The starting design is a 65-residue minibinder that lays its second and third helices, and the loop between them, against a plant bHLH transcription factor protein containing an ACT-like domain.

Target sequence: MVSREHKKAGLREQLQLLRSVTHSNAVDKTSILGDAARYIEELKQKVVKLNQEIAHAQSAVKQTTMPKVTVQTLGTGFLIKVVSIKNMPGLLVSVLEAFEELGLHVLEARASCADSFRLEAVGGENQETYVDAHLVKEAVLQAIRKCSEQD

Starting binder sequence: MVSEKKKKAFEEILEIILEILEEKDPEKGKKIKILIKRFLKKVTIESEEDQENLEKQILDFVKNN

Predicted complex (target, then binder):
Amino acid sequence: MVSREHKKAGLREQLQLLRSVTHSNAVDKTSILGDAARYIEELKQKVVKLNQEIAHAQSAVKQTTMPKVTVQTLGTGFLIKVVSIKNMPGLLVSVLEAFEELGLHVLEARASCADSFRLEAVGGENQETYVDAHLVKEAVLQAIRKCSEQD
Amino acid sequence: MVSEKKKKAFEEILEIILEILEEKDPEKGKKIKILIKRFLKKVTIESEEDQENLEKQILDFVKNN
Repeated sequence: MVSREHKKAGLREQLQLLRSVTHSNAVDKTSILGDAARYIEELKQKVVKLNQEIAHAQSAVKQTTMPKVTVQTLGTGFLIKVVSIKNMPGLLVSVLEAFEELGLHVLEARASCADSFRLEAVGGENQETYVDAHLVKEAVLQAIRKCSEQD
Repeated sequence: MVSEKKKKAFEEILEIILEILEEKDPEKGKKIKILIKRFLKKVTIESEEDQENLEKQILDFVKNN
């Protein structure tokens, strides 16, 4: 069991740690504790602000969770843009499988996956099927729905 | 340069994981392997953060299937 002398030495070490963590320049116990209380209040305010930011982001996600798919015809193919706030496992592969089922092959692509999933792909037609922009859009949307339901 | 080393390490890990997927489901795994490899050759990624996140998404997909 720890003696009173060891407890006092441990308290001094804890006070020094508290000074360091709270960036206090004080040397006496009362001032160190006062600086720590102020630092704790600052952290509480940051947590409140962060929780508000999270709540706003969550509300925006609920209102805009529908994936956006646009398809534009190019002279020799399609420009396909996919934007999804939900970064679902398998979303990329599901979209690529939809392209393969339509007989489209990716000629060029740009991808961004920071806060949301974004894919811009140029897809060319194979000679096997005629495909229009509406069919491509619906196939990609269905692939995204299928991915969401399986997860 | 650091990005290049991470990219090579990711490609090595991905190859191993894709082989495991192909062993588990030879037809689906082979198709997915081809699709992913073709896409990676054609994609332009604008930042190192985007590359790391995209690589993680592909890896998580392969691990969960």

The structures and effects described here are all computed, and none has been measured. Residues numbered up to 65 belong to the binder, and all higher numbers to the target.

Phe39 sits among Leu92, Leu96, Ala109 and Leu119, while Ile32, Leu35, Ile36 and Phe61 cover a target helix around Val93, Glu97 and Glu100. Lys42 and Thr44 pair backbone to backbone with a target strand at Ala109 and Ala111. The third helix runs past the target loops containing Cys113 and Gly90.

The first variant combines L35H and D50M. Leu35 lies against Glu97 and Glu100, and Asp50 hydrogen-bonds to Ser112 and the Cys113 backbone. With these substitutions, the binder is predicted to grip the target far worse than the starting design does. No reliable pose emerges, so the loss cannot be traced to either position.

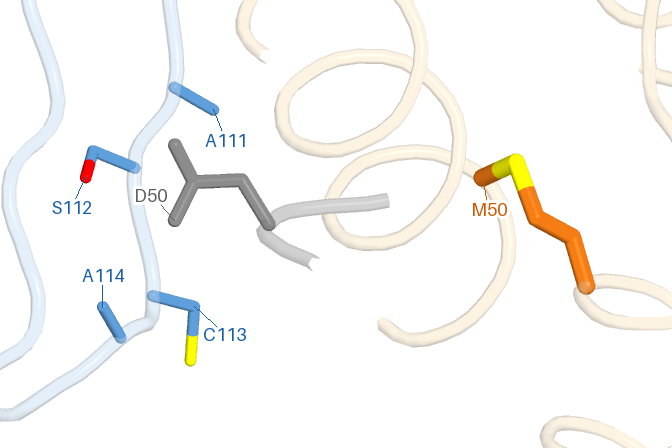
D50M, laid onto the earlier design's pose near target Ser112 and Cys113, with the old side chain gray, the new one orange and target residues blue. Here and below, any dashes link polar atoms that lie close in one sampled model; the discussion ignores those that don't recur across predictions.

N53G and L54I alter neighbors in the third helix, where Asn53 hydrogen-bonds to the Cys113 backbone and Leu54 only grazes Leu92, Ala111 and Cys113. For this pair, the predicted verdict on binding is strongly favorable, and it becomes the running best. Gly53 gives up the hydrogen bond, but Ile54 settles against Leu92 and Cys113, and Gln57 gains a bond to the Gly90 backbone. Removing a side chain may let the helix seat better, although the two substitutions are not separated here.

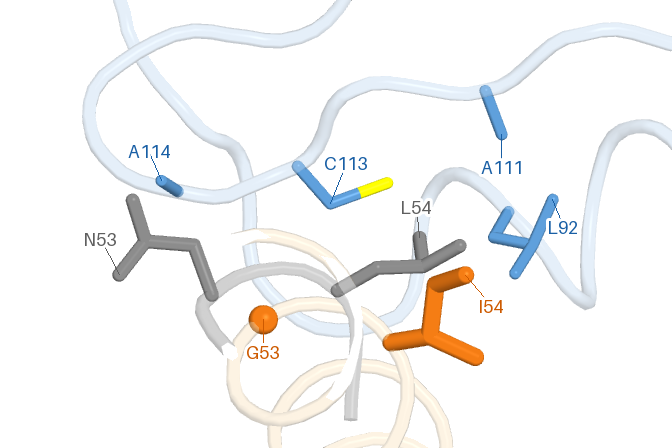
N53G and L54I beside target Leu92, Ala111 and Cys113.

G53I places a branched side chain where glycine just brushes Cys113. The computed direction of binding is sharply downward. Ile53 does contact Cys113, but Ile54 leaves Leu92 and Gln57 loses its bond to Gly90. The added bulk probably props the helix away from those partners.

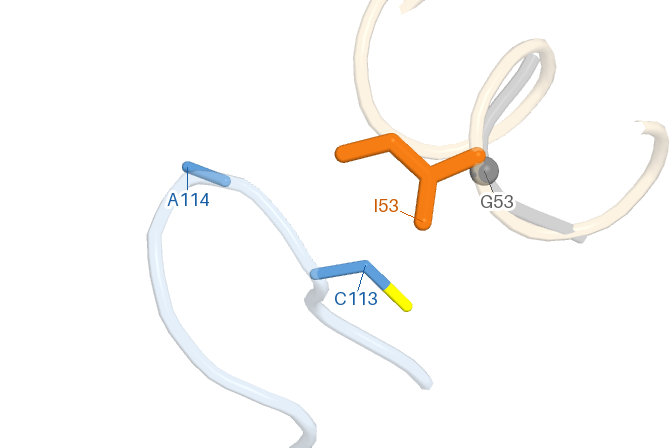
G53I beside target Cys113 and Ala114.

D50H replaces an aspartate that now hydrogen-bonds to Ser112 and the backbone of Cys113 and Ala114. Predicted affinity declines from the running best. His50 still touches Ser112 but keeps only the bond to Cys113, and its rigid ring may fit this tight stretch of backbone poorly.

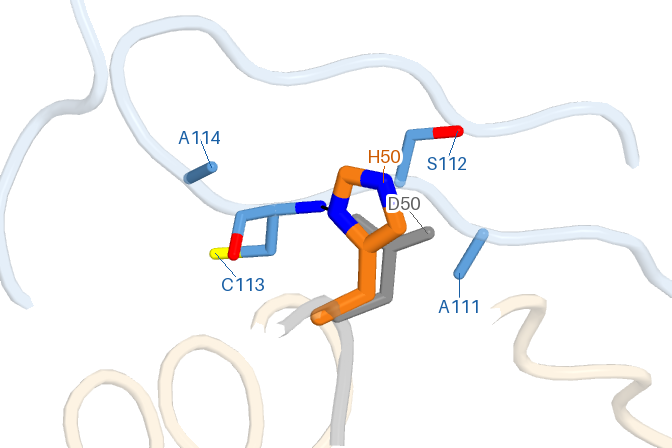
D50H beside target Ser112, Cys113 and Ala114.

K42S comes with D60N. Lys42 rests on Val106 and Leu107 and pairs with the Ala109 backbone, while Asp60 touches Pro89. Following these substitutions, the binder is expected to bind less tightly. Ser42 adds a bond to the Val106 backbone but no longer reaches Leu107, and both Val43 and Thr44 lose Ala111. Asn60 stays on Pro89. Looser strand pairing is a plausible cause, though either substitution could contribute.

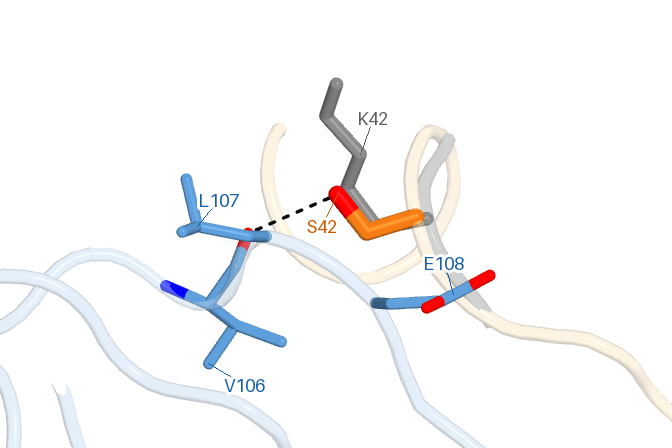
K42S beside target Val106, Leu107 and Glu108.

F39L and V43S shrink two nonpolar residues. Phe39 contacts Leu92, Leu96, Val106, Ala109 and Leu119, and Val43 lies along Ala109, Arg110 and Ala111. The pair leaves a much weaker predicted binder, which the model cannot place with confidence. Together the substitutions probably strip too much hydrophobic surface from the center of the interface.

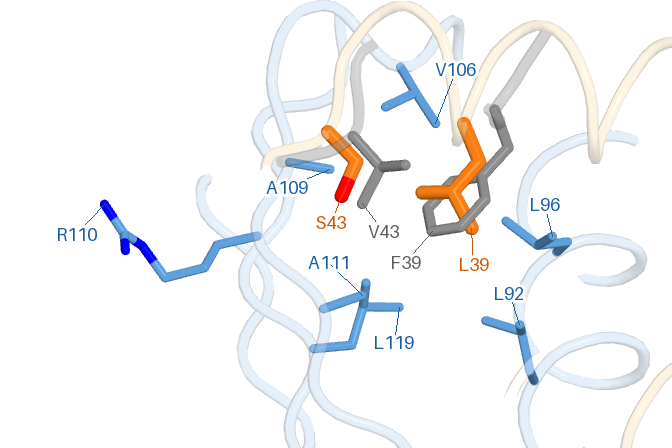
F39L and V43S near target Leu92, Leu96, Ala109 and Leu119.

The next variant carries I32M and D60P. Ile32 spans Val93 and Glu97, and Asp60 meets Pro89. With these, the modelled grip on the target is worse. Met32 retains only Val93, and Phe61 also loses Glu97. Pro60 keeps the Pro89 contact, but proline lacks the amide hydrogen a helix needs and may distort this end of the binder.

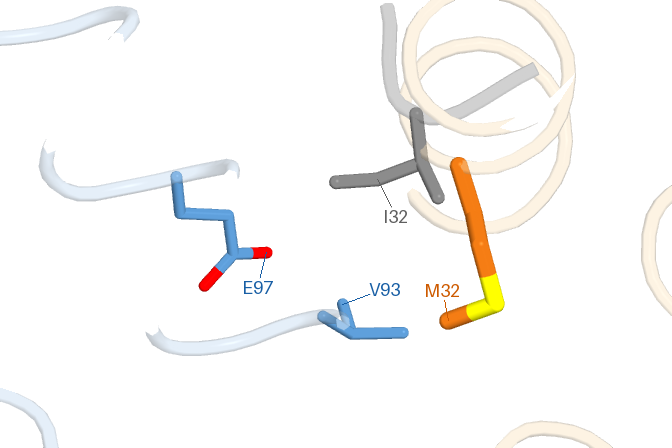
I32M beside target Val93 and Glu97.

L35Q and D60F replace the leucine over Glu97 and Glu100 and the aspartate at Pro89. Here the predicted verdict is unfavorable. Gln35 hydrogen-bonds to Glu100 and the Leu104 backbone, and Phe60 covers Pro89 and Gly90. These additions may not repay the loss of leucine packing, since polar groups must shed water to bond, but the contacts do not settle the cause.

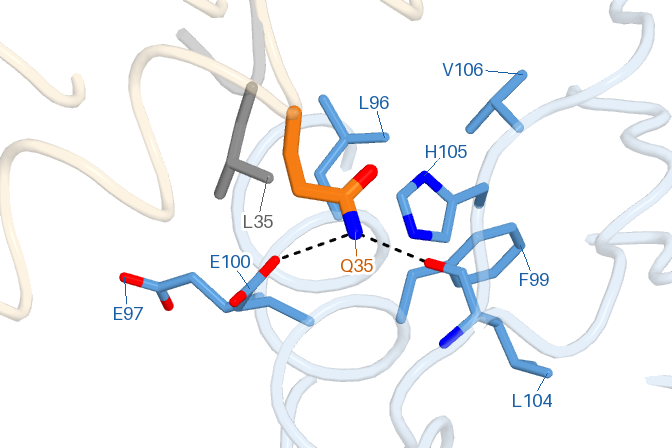
L35Q near target Glu97, Glu100 and Leu104.

G53R puts a long, charged side chain in place of the glycine that skims Cys113. Predicted binding moves steeply downward. Arg53 hydrogen-bonds to the Cys113 backbone, yet Ile32, on the other helix, loses Val93 and Glu97. As with isoleucine, a side chain here seems to shift the whole binder for the sake of a local contact.

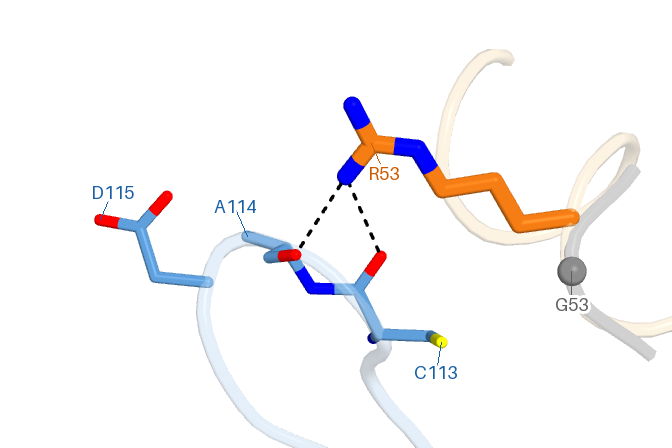
G53R beside target Cys113, Ala114 and Asp115.

G53I is next paired with I58Y, at positions that only lightly touch Cys113 and Val93, respectively. Computed affinity falls far below the running best, and no dependable pose is found. G53I is already very costly alone, so this says little about tyrosine at position 58.

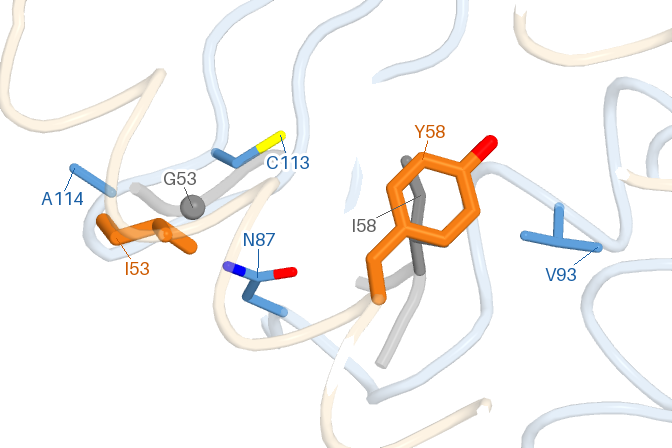
G53I and I58Y near target Asn87, Val93 and Cys113.

E49K and D50Q change Glu49, which grazes Ala114, and Asp50, which bonds to the stretch from Ser112 to Ala114. The resulting binder is expected to bind about as tightly as the running best, and is not kept. Lys49 forms a salt bridge with Asp115, and Gln50 bonds to the Ala111 backbone instead. Val43 and Thr44 lose Ala111 and Ile54 loses Leu92, so gains and losses may cancel.

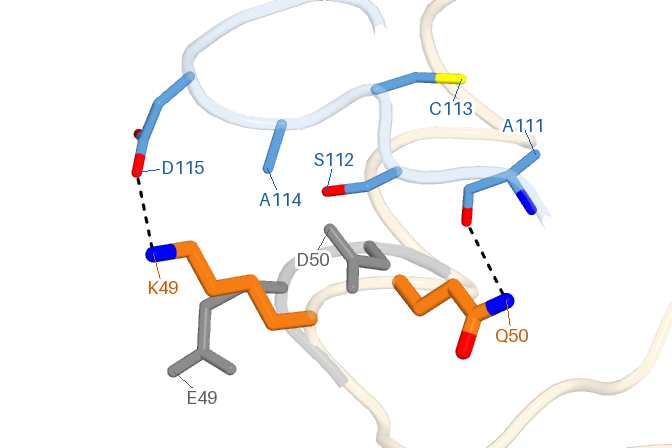
E49K and D50Q near target Ala111, Ala114 and Asp115.

Q57T and F61T both introduce threonine. Gln57 hydrogen-bonds to Asn87 and the backbone of Met88, Gly90, Leu91 and Leu92, while Phe61 covers Val93 and Glu97. They leave the binder weaker in the prediction. Thr57 makes only glancing contacts, and Thr61 keeps Val93 alone. Threonine is probably too short to replace either the reach of the amide or the breadth of the ring.

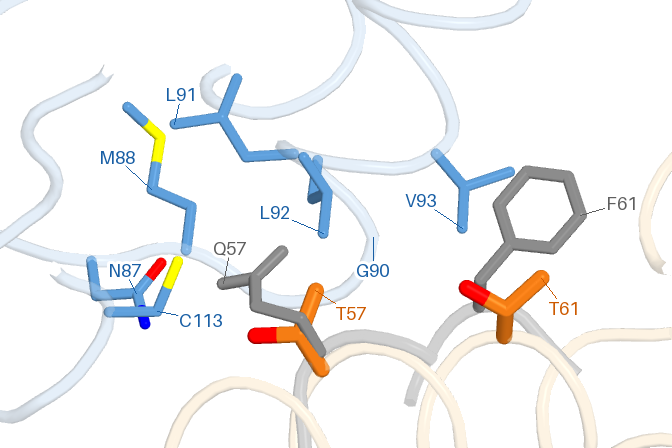
Q57T and F61T near target Asn87, Gly90, Leu92 and Val93.

R38S and D60N alter an arginine at the fringe of Glu100 and the aspartate on Pro89. With this pair, the binder is predicted to hold the target less well. Ser38 has no lasting contact, Asn60 still meets Pro89, and Val43 and Ile54 lose Ala111 and Leu92, respectively. Removing a positive charge near Glu100 may matter, but D60N appears in both this variant and the K42S one and could share the blame.

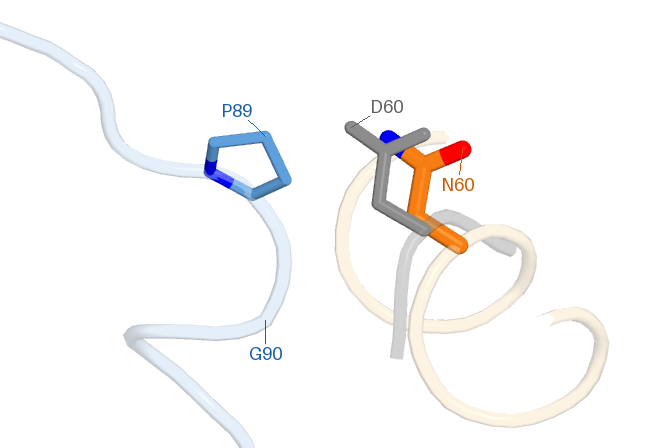
D60N beside target Pro89 and Gly90.

K28R and E49K involve residues in marginal contact with Glu97 and Ala114, respectively. The computed verdict is neutral, and the running best stands. Arg28 forms a salt bridge with Glu97, while Lys49 remains peripheral. Ile36 gains Val93 as Ile32 loses it, and Phe61 loses Glu97. An exposed salt bridge probably adds little when water competes for both charges.

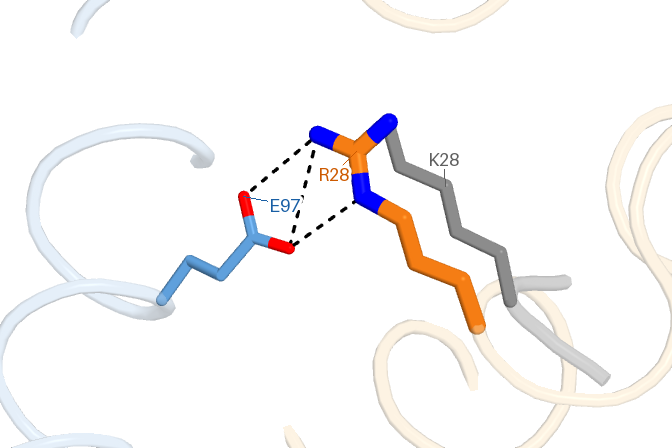
K28R beside target Glu97.

F39Y adds a hydroxyl to the ring among Leu92, Leu96, Val106, Ala109 and Leu119, and E49D shortens the glutamate near Ala114. The predicted direction of binding is downward. Tyr39 loses Val106 and Leu119, whereas Asp49 still only skims Ala114. A polar group in this hydrophobic pocket is the likelier cause, although it is not tested alone.

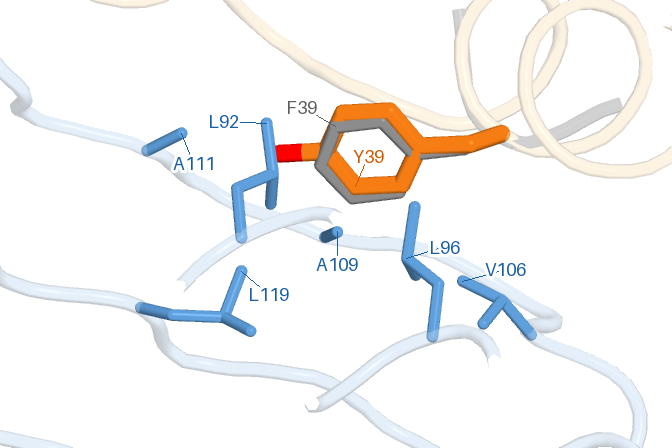
F39Y among target Leu92, Leu96, Val106 and Leu119.

K31R and E49P replace residues that lightly brush Glu100 and Ala114, respectively. Modelled affinity shows no real departure from the running best, which is retained. Arg31 has no persistent partner and Pro49 stays at the edge of Ala114, suggesting that neither position bears much load.

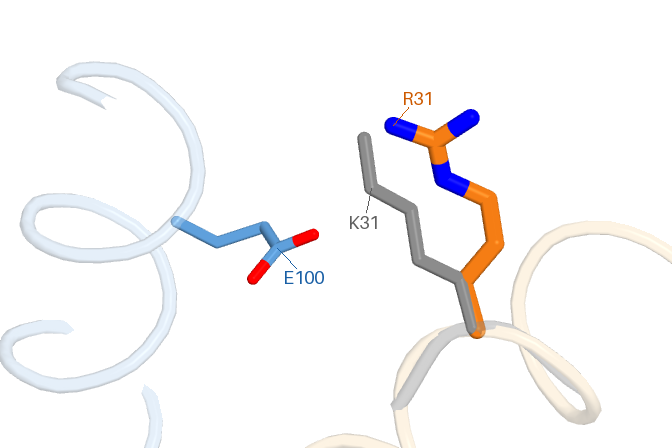
K31R near target Glu100.

I58V trims one methyl group from a residue that only just reaches Val93. Following this substitution, the binder is expected to bind more tightly, and it becomes the running best. Val58 touches Val93 just as lightly, and Gln57 loses its bond to Asn87. The contacts do not explain the gain.

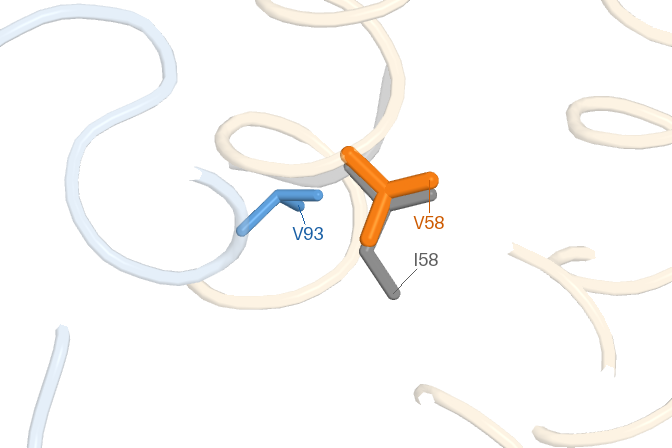
I58V near target Val93.

K31R and D50Q are then combined, replacing the lysine that grazes Glu100 and the aspartate bonded to Ser112, Cys113 and Ala114. They make a stronger predicted binder and are both carried forward. Arg31 again finds no stable partner. Gln50 bonds to the Ala111 backbone as Val43 and Thr44 release that residue, and Gln57 takes up contact with Cys113 as Ile54 loses it. Glu49 meets Ala114, close to the like charge of Asp115. Each substitution appeared earlier in a neutral pair, so the benefit may depend on its partner or on Val58.

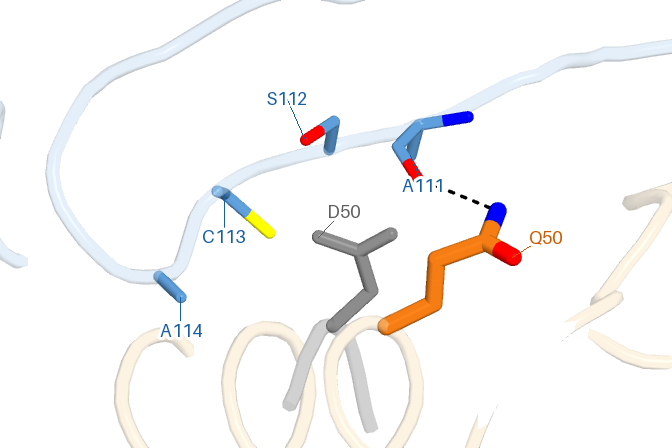
D50Q beside target Ala111, Ser112 and Cys113.

I36V shortens a residue in faint contact with Val93 and Leu96. With it, the predicted grip is about the same, and the substitution is not kept. Val36 brushes only Leu96, and Glu49 loses Ala114. The missing methyl group probably contributed little.

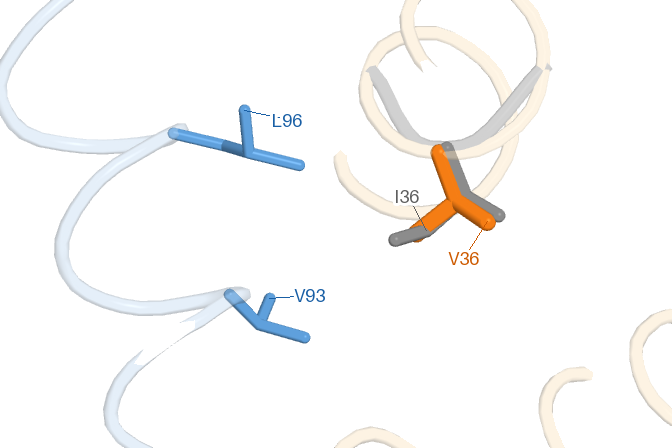
I36V near target Val93 and Leu96.

The best design overall carries K31R, D50Q, N53G, L54I and I58V. It has a confidently modelled interface and is predicted to bind far better than the starting design.

Final binder sequence: MVSEKKKKAFEEILEIILEILEEKDPEKGKRIKILIKRFLKKVTIESEEQQEGIEKQVLDFVKNN

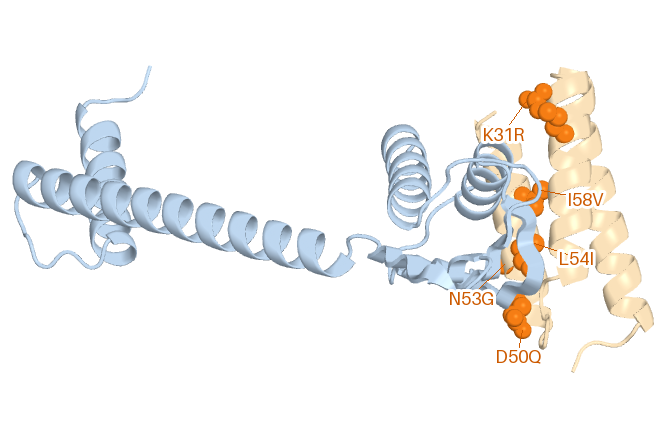
The final complex, with the target pale blue, the binder pale orange and side chains that differ from the start as orange spheres.

Against this target, the predictions favor a hydrophobic center, with Phe39 in the pocket of Leu92, Leu96, Ala109 and Leu119, Val43 along the strand and Ile54 on Leu92. Nonpolar Ile32, Leu35 and Phe61 cover the target helix, with Arg38 forming a salt bridge to Glu100. The main polar anchors bind target backbone: Lys42 and Thr44 pair with Ala109, and the long amide side chains of Gln50 and Gln57 reach Ala111 and the stretch around Gly90. Many of these preferences rest on paired substitutions and are therefore tentative.

The clearest predicted preferences are for small residues in the third helix: glycine at 53, facing Cys113, and valine over isoleucine at 58. The predictions argue against bulk at 53 and histidine at 50 and, less directly, against shrinking the central side chains, adding a hydroxyl at 39 or replacing Asp60. Extra salt bridges at the rim, from positions 28 and 49, bring no evident gain in predicted binding.